# Shaping a nanobody against a cyanobacterial SH3b domain

A phenylalanine sits one residue from the end of our target, an SH3b domain-containing protein from Cyanophyceae. Its ring belongs to a site of strands and loops dotted with acidic side chains. The binder is a 120-residue nanobody. All structures and outcomes here are computed predictions, plausible but untested by experiment.

Target sequence: MSGLIATLTVSALPASAQQSKIARSEMSYCMATLIGQEYGSRINLRSGPGTNFPDKGYGLVGDRVHILREVGGSPRDLATVERQGSVWYRVGFPKSGARGWVREDFISPECFN

Starting nanobody: QVQLQESGGGLVQAGGSLRLSCAASGSIFRIFAMGWYRQAPGKEREFVAGISRARRTKYADSVKGRFTISRDNDTVYLQMNSLKPEDTAVYYCAAAALSRTRRPRLSQYWGQGTQVTVSS

Folding the sequences together gives this model.
């Protein structure tokens, strides 16, 4: 099994895509970083787009997430809902595969690339 | 209709500096990010620098330490120092935003470009 035949396995995929539990078909063009006042503090993940939806978990400030695409949409069709003057984003966590909604105040989309 | 208007391009000697500006006008709902791309003759358009609404920045490796992107609302700036002939290109402003519809979607907007020429 020891081959000096250097099979250079160079991954062409970004690190987040290589380890992501979110299917590529669910991804939009955008990644995002969760933001807040203190690095490492909790950002509630909600079951729906609004503060009246129950928490289903949390992310941390600094976490990188996928902004998911709208069901049946193209990668440019972000899963978003505007409610009471705020935009909510449906996100997916690469490592855990957790999905949930985050208000725009707590997310910084990176849609350049 | 959204318009991005670049300014600040021109001719400069190697080692010099230029500052590009780009202002967004028109009906733009929720600009996420603004940035700069460039295209040299015979080459593909490439990313230069980007800045999010939260002011997180990203730079191409070729410009790190020499270029600085900054943002004031819907106006983005690119300070270009220590310019090299290799920086010669048309520089394009870009903006990523949600459309203002019942089903918001990502839209990307481009300026017409501004020429930067760096002579030795």
């Amino acid at each position: 099994m020891s081959g000096l035949i250097a099979t250079l396995t160079v991954s062409a995929l970004p690190a987040s895509a290589q380890q992501s539990k979110i299917a590529r078909s669910e991804m939009s063009y955008c990644m995002a970083t969760l933001i807040g006042q203190e690095y490492g503090s909790r950002i509630n993940l909600r079951s729906g787009p609004g503060t009246n939806f129950p928490d289903k978990g949390y992310g941390l400030v600094g976490d990188r997430v996928h902004i998911l695409r709208e069901v049946g949409g193209s990668p440019r069709d972000l899963a978003t809902v505007e409610r009471q003057g705020s935009v909510w984003y449906r996100v997916g966590f690469p490592k855990s595969g957790a999905r949930g909604w985050v208000r725009e105040d707590f997310i910084s989309p990176e849609c350049f690339n | 209709q959204v318009q991005l208007q670049e300014s600040g391009g021109g001719l400069v000697q190697a080692g010099g500096s230029l500052r590009l500006s780009c202002a967004a006008s028109g009906s733009i709902f929720r600009i996420f990010a603004m940035g700069w791309y460039r295209q040299a003759p015979g080459k593909e358009r490439e990313f230069v620098a980007g800045i999010s609404r939260a002011r997180r920045t990203k730079y191409a490796d070729s410009v790190k330490g020499r270029f600085t992107i900054s943002r004031d609302n819907d106006t983005v700036y690119l300070q270009m120092n220590s310019l090299k002939p290799e920086d010669t290109a048309v520089y394009y402003c870009a903006a990523a935003a949600l459309s203002r519809t019942r089903r918001p979607r990502l839209s990307q907007y481009w300026g017409q470009g501004t020429q930067v020429t760096v002579s030795s």

Numbering runs sequentially along each chain, rather than by an antibody scheme. In the starting model, the binder's A33 and framework F47 meet that phenylalanine, target F112. Binder R30, R56 and R105 form salt bridges with target E104, E110 and D77, respectively.

Each candidate adds substitutions to the current lead, initially this starting nanobody, and they carry forward only if it is predicted to do better.

1. With A95N+R105T+Q108N, the binder is predicted to bind far less avidly. All three sit in CDR3, where only R105 had a steady partner, target D77. Threonine cannot keep that salt bridge, but the model finds no reliable pose, so the cause stays open.

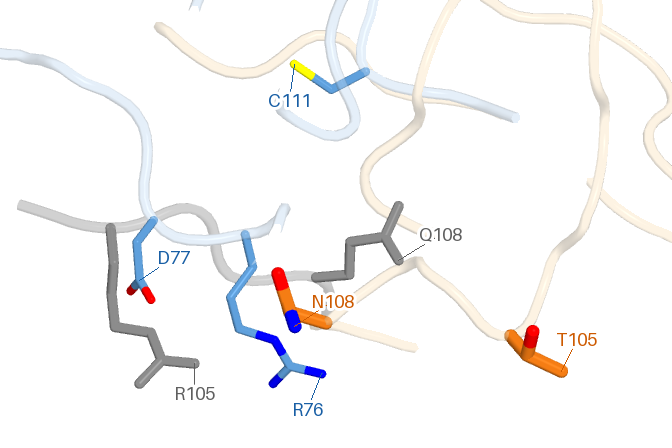
R105T and Q108N overlaid on the earlier pose near target R76, D77 and C111, with old side chains gray, new ones orange and target residues blue. Throughout, dashed lines are the polar contacts of just the one model drawn; the discussion ignores those that don't recur across predictions.

2. Carrying F32W+R56K+A94P, the binder is predicted to be severely impaired. In CDR1, F32 lay against target P109 and C111, while CDR2's R56 paired with target E110 and A94 had no steady contact. A larger ring might crowd the interface, or proline might distort the base of CDR3, but no trustworthy pose emerges to tell us.

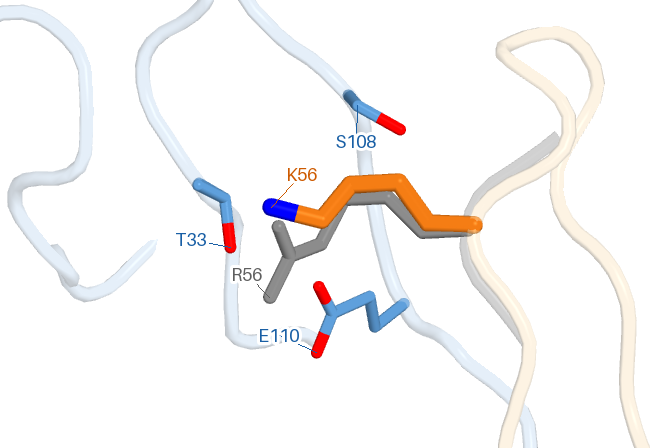
R56K overlaid on the earlier pose beside target T33, S108 and E110.

3. Per the model, R56M+L98M+Q108R probably boosts affinity. M56 gives up the salt bridge to target E110 but escapes the like charge of target R64. In CDR3, position 98 trades target V87 for L78, and the long R108 reaches a new hydrogen bond with the backbone of target N113. No substitution can claim the gain alone, and all three enter the current lead.

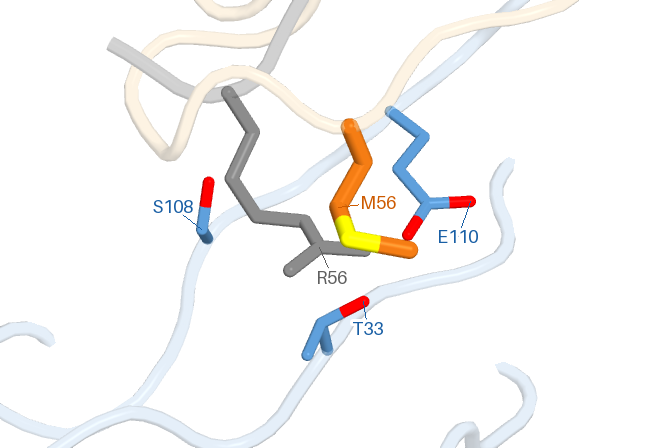
R56M beside target T33, S108 and E110.

4. The binder bearing F32V+M56R is predicted to outperform the current lead. The smaller V32 keeps target P109 while releasing L78 and C111, and R56 regains its salt bridge to target E110 despite nearby R64. Hydrogen bonds also appear from binder Y37 to the backbone of target F112, and from binder S52 and the R53 backbone to target S108. Trimming position 32 may let the surfaces settle together, though the pair shares the credit. This becomes the current lead.

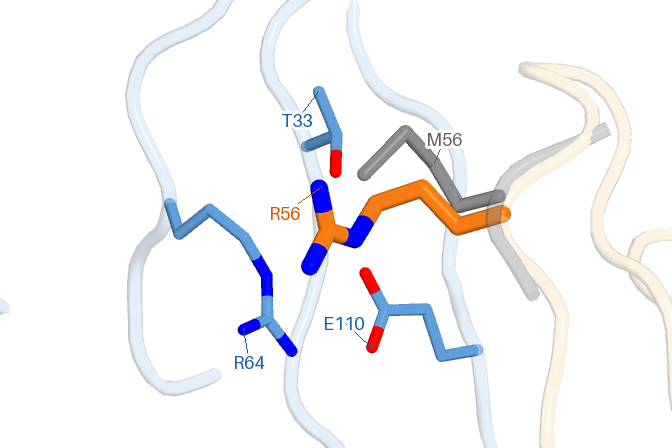
M56R among target T33, R64 and E110.

5. As a result of R56Y+P104S+R108Q, much predicted affinity is lost. Y56 leaves target E110 for I35, and Q108 drops the bond to target N113. In CDR3, P104 had rested along target T80, V81, E82 and V87, whereas serine bonds to target E70 and L78. The whole pose shifts, plausibly because several anchors go at once.

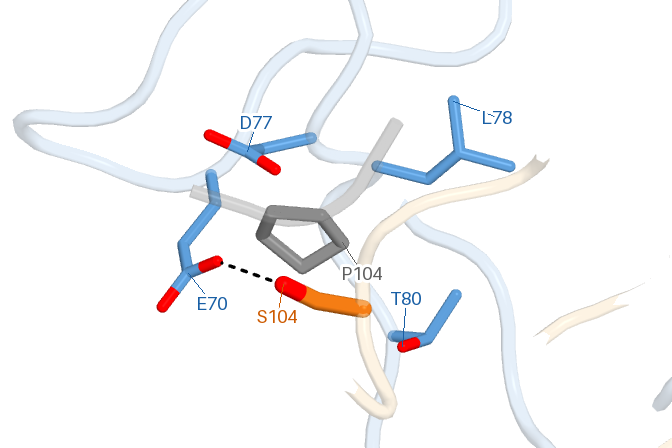
P104S near target E70, D77, L78 and T80, with the old binder overlaid on the new pose.

6. With I51L+T57A+P104L, the binder is expected to bind much as before, so the current lead stands. The two CDR2 positions only grazed target F112. L104 keeps contact with target E82 and V87, while binder L106 gains a backbone hydrogen bond to target L78. Such gains may offset the loss of CDR2's bonds to target S108.

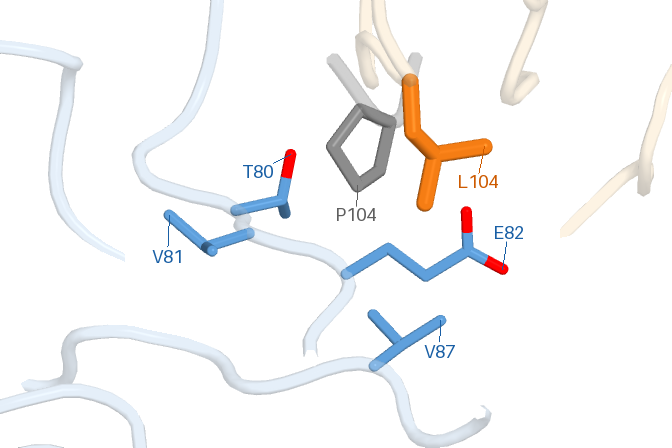
P104L against target T80, V81, E82 and V87.

7. Carrying R53L+R100K+P104Q, the binder is expected to be badly impaired. CDR2 loses its backbone bonds to target S108. In CDR3, R100 had engaged both target E104 and the G85 backbone, and lysine holds neither, perhaps for want of arginine's branched, hydrogen-bonding tip. Q104 keeps a backbone bond to target T80 but none of proline's packing.

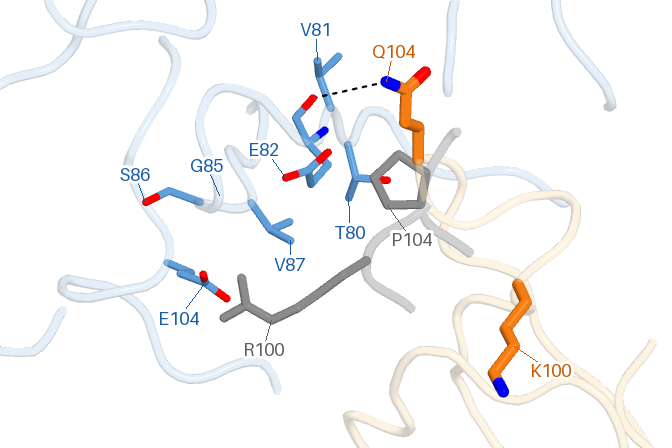
P104Q and R100K near target T80, V81, E82, G85, V87 and E104.

8. Per the model, R30H+G50I probably lowers affinity. In CDR1, histidine drops the salt bridge to target E104. In CDR2, I50 presses against target C111 and F112, while binder A33 and Y37 lose their hold on F112. Bulk where glycine left room may be displacing better contacts.

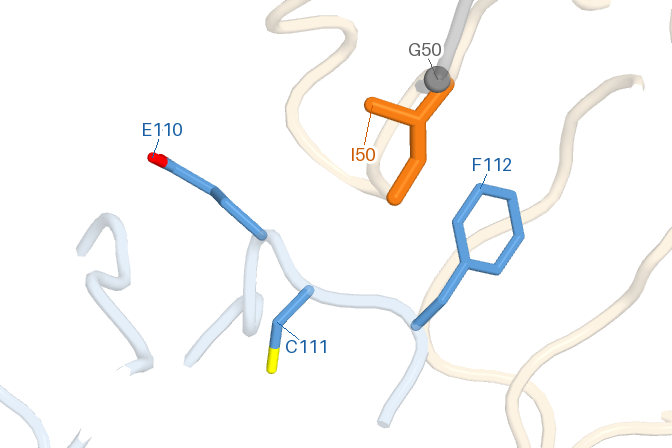
G50I beside target E110, C111 and F112.

9. The binder bearing R53Q+P104S is predicted to underperform the current lead. Binder positions 52 and 53 lose their hydrogen bonds to target S108. S104 keeps the backbone bond to target T80 and touches V81, but small, polar serine covers less of this strand than proline did. Either substitution could be responsible.

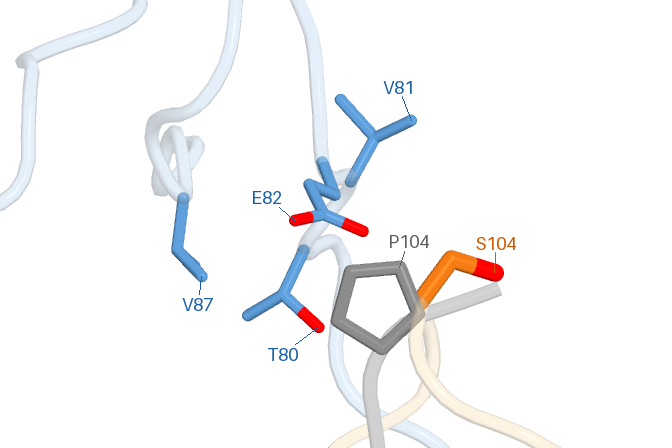
P104S alongside target T80, V81, E82 and V87.

10. V32N+K58N+P104L brings a large loss of predicted affinity. No dependable pose is found. P104L was tolerated in candidate 6, so suspicion falls on the asparagines, which replace V32 against target P109 and CDR2's K58 against target F112. A short polar amide is probably a poor partner for either ring.

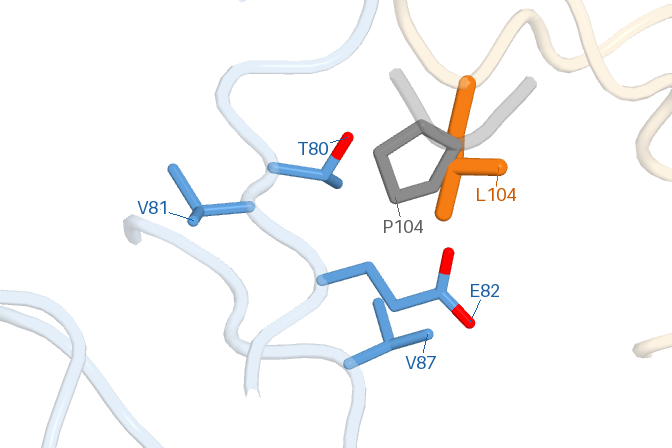
P104L with target T80, V81, E82 and V87.

11. With R100W+R108H, the binder is predicted to bind less avidly. Tryptophan only brushes target G85 and V87 and cannot form a salt bridge with target E104. H108 meets target Y29 but loses the N113 bond. Relief from the like charge of target R76 seems too little to repay these losses.

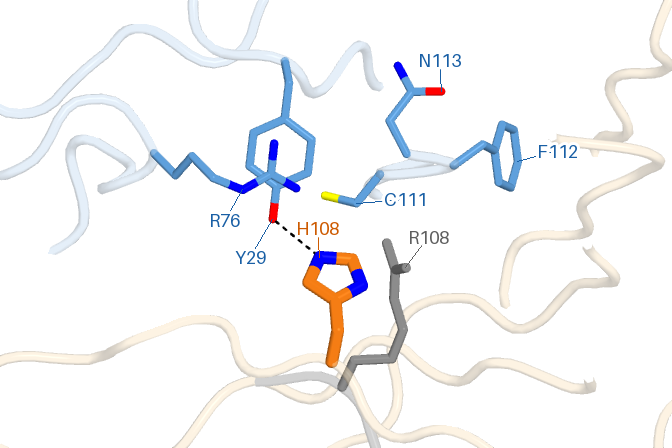
R108H among target Y29, R76, C111, F112 and N113.

12. Carrying R30V+R53F+R103N, the binder is predicted to be greatly impaired. V30 loses target E104, and F53 merely skims target S108, without the backbone bond. CDR3's R103 had only grazed target E70. Each substitution removes a positive charge, which may matter against such an acidic site.

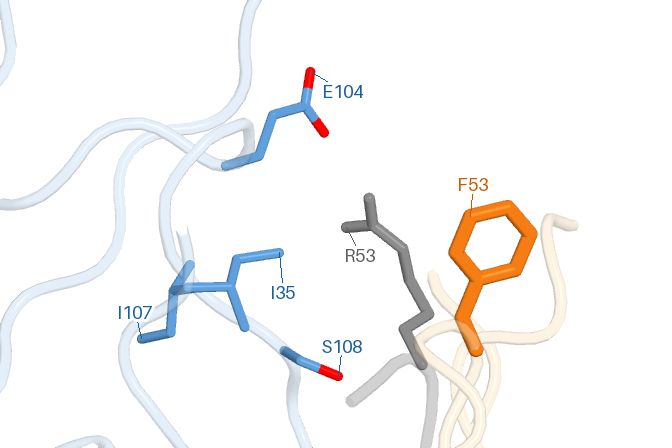
R53F near target I35, E104, I107 and S108.

13. Per the model, A54V+L106V probably lowers affinity sharply. In CDR2, V54 leans on target I35 and S108, but the backbone bonds from binder positions 53 and 54 to S108 vanish, perhaps pushed apart by the branched side chain. In CDR3, V106 retains target L78 and C111 and adds C30 and a backbone bond to R76, so its contacts do not explain the drop.

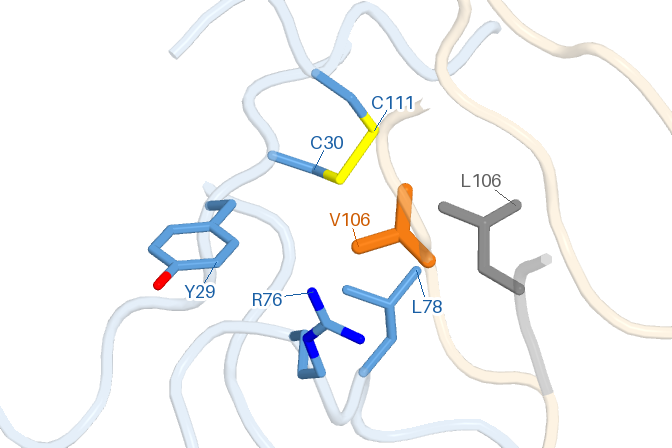
L106V among target Y29, C30, R76, L78 and C111.

14. The binder bearing I51V+S52G is predicted to fall far short of the current lead. I51 hardly met the target, but S52 bonded to target S108 and rested against E110. Glycine has no hydroxyl and may loosen CDR2, where A54 also loses its bond to target S108.

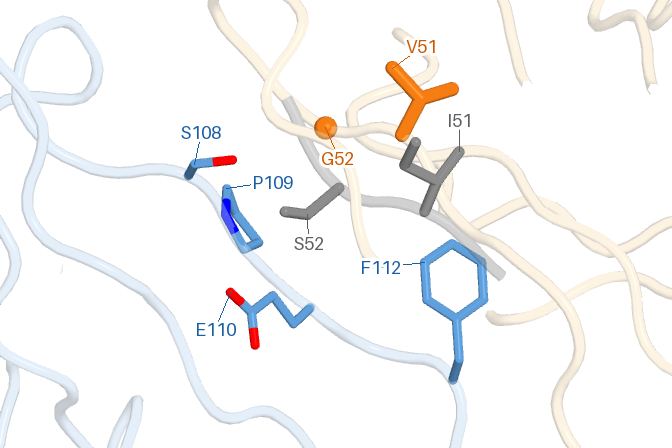
S52G and I51V near target S108, P109, E110 and F112.

15. As a result of R56S+R100K, predicted affinity is lost. Serine is short and uncharged, and forfeits the salt bridge to target E110. Lysine again fails to hold target E104 or G85, suggesting that charge alone is insufficient at binder position 100.

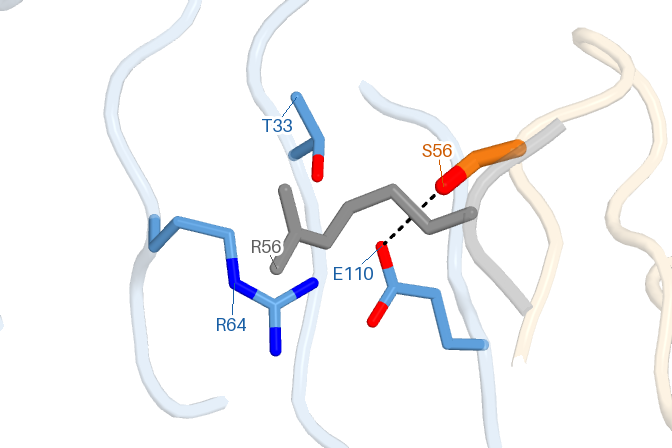
R56S with target T33, R64 and E110.

16. With R30G+I51V+S99A, the binder is expected to bind about as before, leaving the current lead in place. G30 gives up the salt bridge to target E104, while V51 and CDR3's A99 stay marginal, near target F112 and V87. R30 thus looks dispensable, perhaps because binder R100 also pairs with E104. The tolerance of I51V points to S52G as the likelier problem in candidate 14.

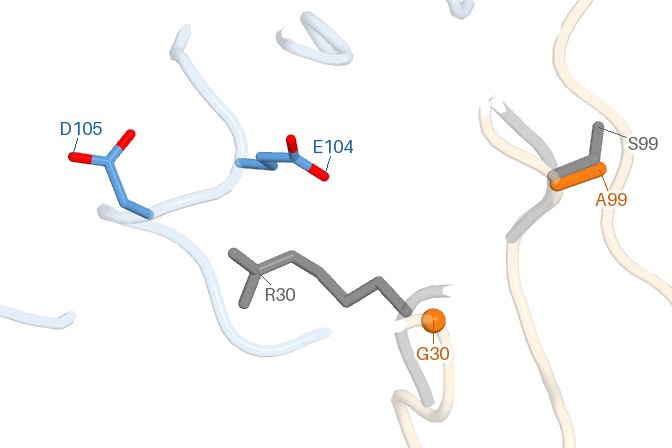
R30G and S99A near target E104 and D105.

17. Carrying A54I+M98L, the binder is predicted to be impaired. Like valine before it, I54 contacts target I35 and S108 while CDR2's hydrogen bonds to S108 disappear. L98 keeps target V87 but loses Y89, which the current lead's longer, more flexible methionine reaches.

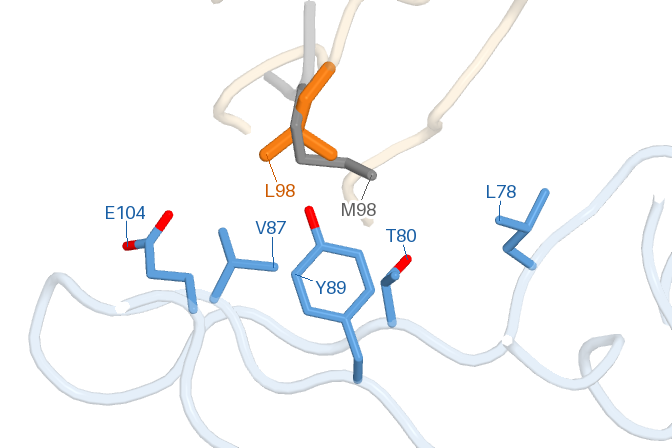
M98L among target L78, T80, V87, Y89 and E104.

The best design is candidate 4, which differs from the start by F32V+L98M+Q108R. It is predicted to bind far better than the starting nanobody, with a confidently modelled interface.

Final nanobody: QVQLQESGGGLVQAGGSLRLSCAASGSIFRIVAMGWYRQAPGKEREFVAGISRARRTKYADSVKGRFTISRDNDTVYLQMNSLKPEDTAVYYCAAAAMSRTRRPRLSRYWGQGTQVTVSS

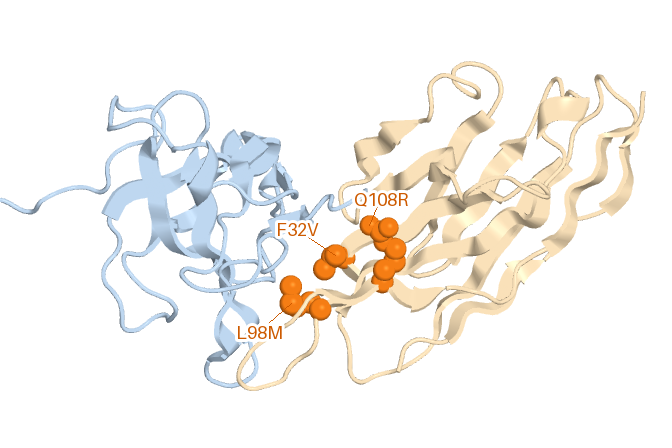
The final complex, with the target pale blue, the binder pale orange and side chains that differ from the start as orange spheres.

What does this target want? Since substitutions came in groups, each preference is an inference. The predictions favor surrounding target F112 with binder A33, Y37, F47 and K58, leaving glycine at 50, and placing a compact nonpolar valine at 32 against target P109. They favor binder S52, R53 and a small A54 for hydrogen bonding to target S108, although candidate 6 manages without those bonds.

They also favor arginines at binder positions 56, 100 and 108, facing target E110, E104 and the N113 backbone. The nonpolar contacts of CDR3 suit methionine at 98 against target V87 and Y89, proline or leucine at 104 beside target V87, and leucine at 106 against target L78 and C111. Binder positions 30, 51, 57 and 99 have some latitude. The predictions argue against bulk at 50 or 54, glycine at 52, polar residues at 32 or 104, and replacing R53 or R100, even with lysine in the latter case.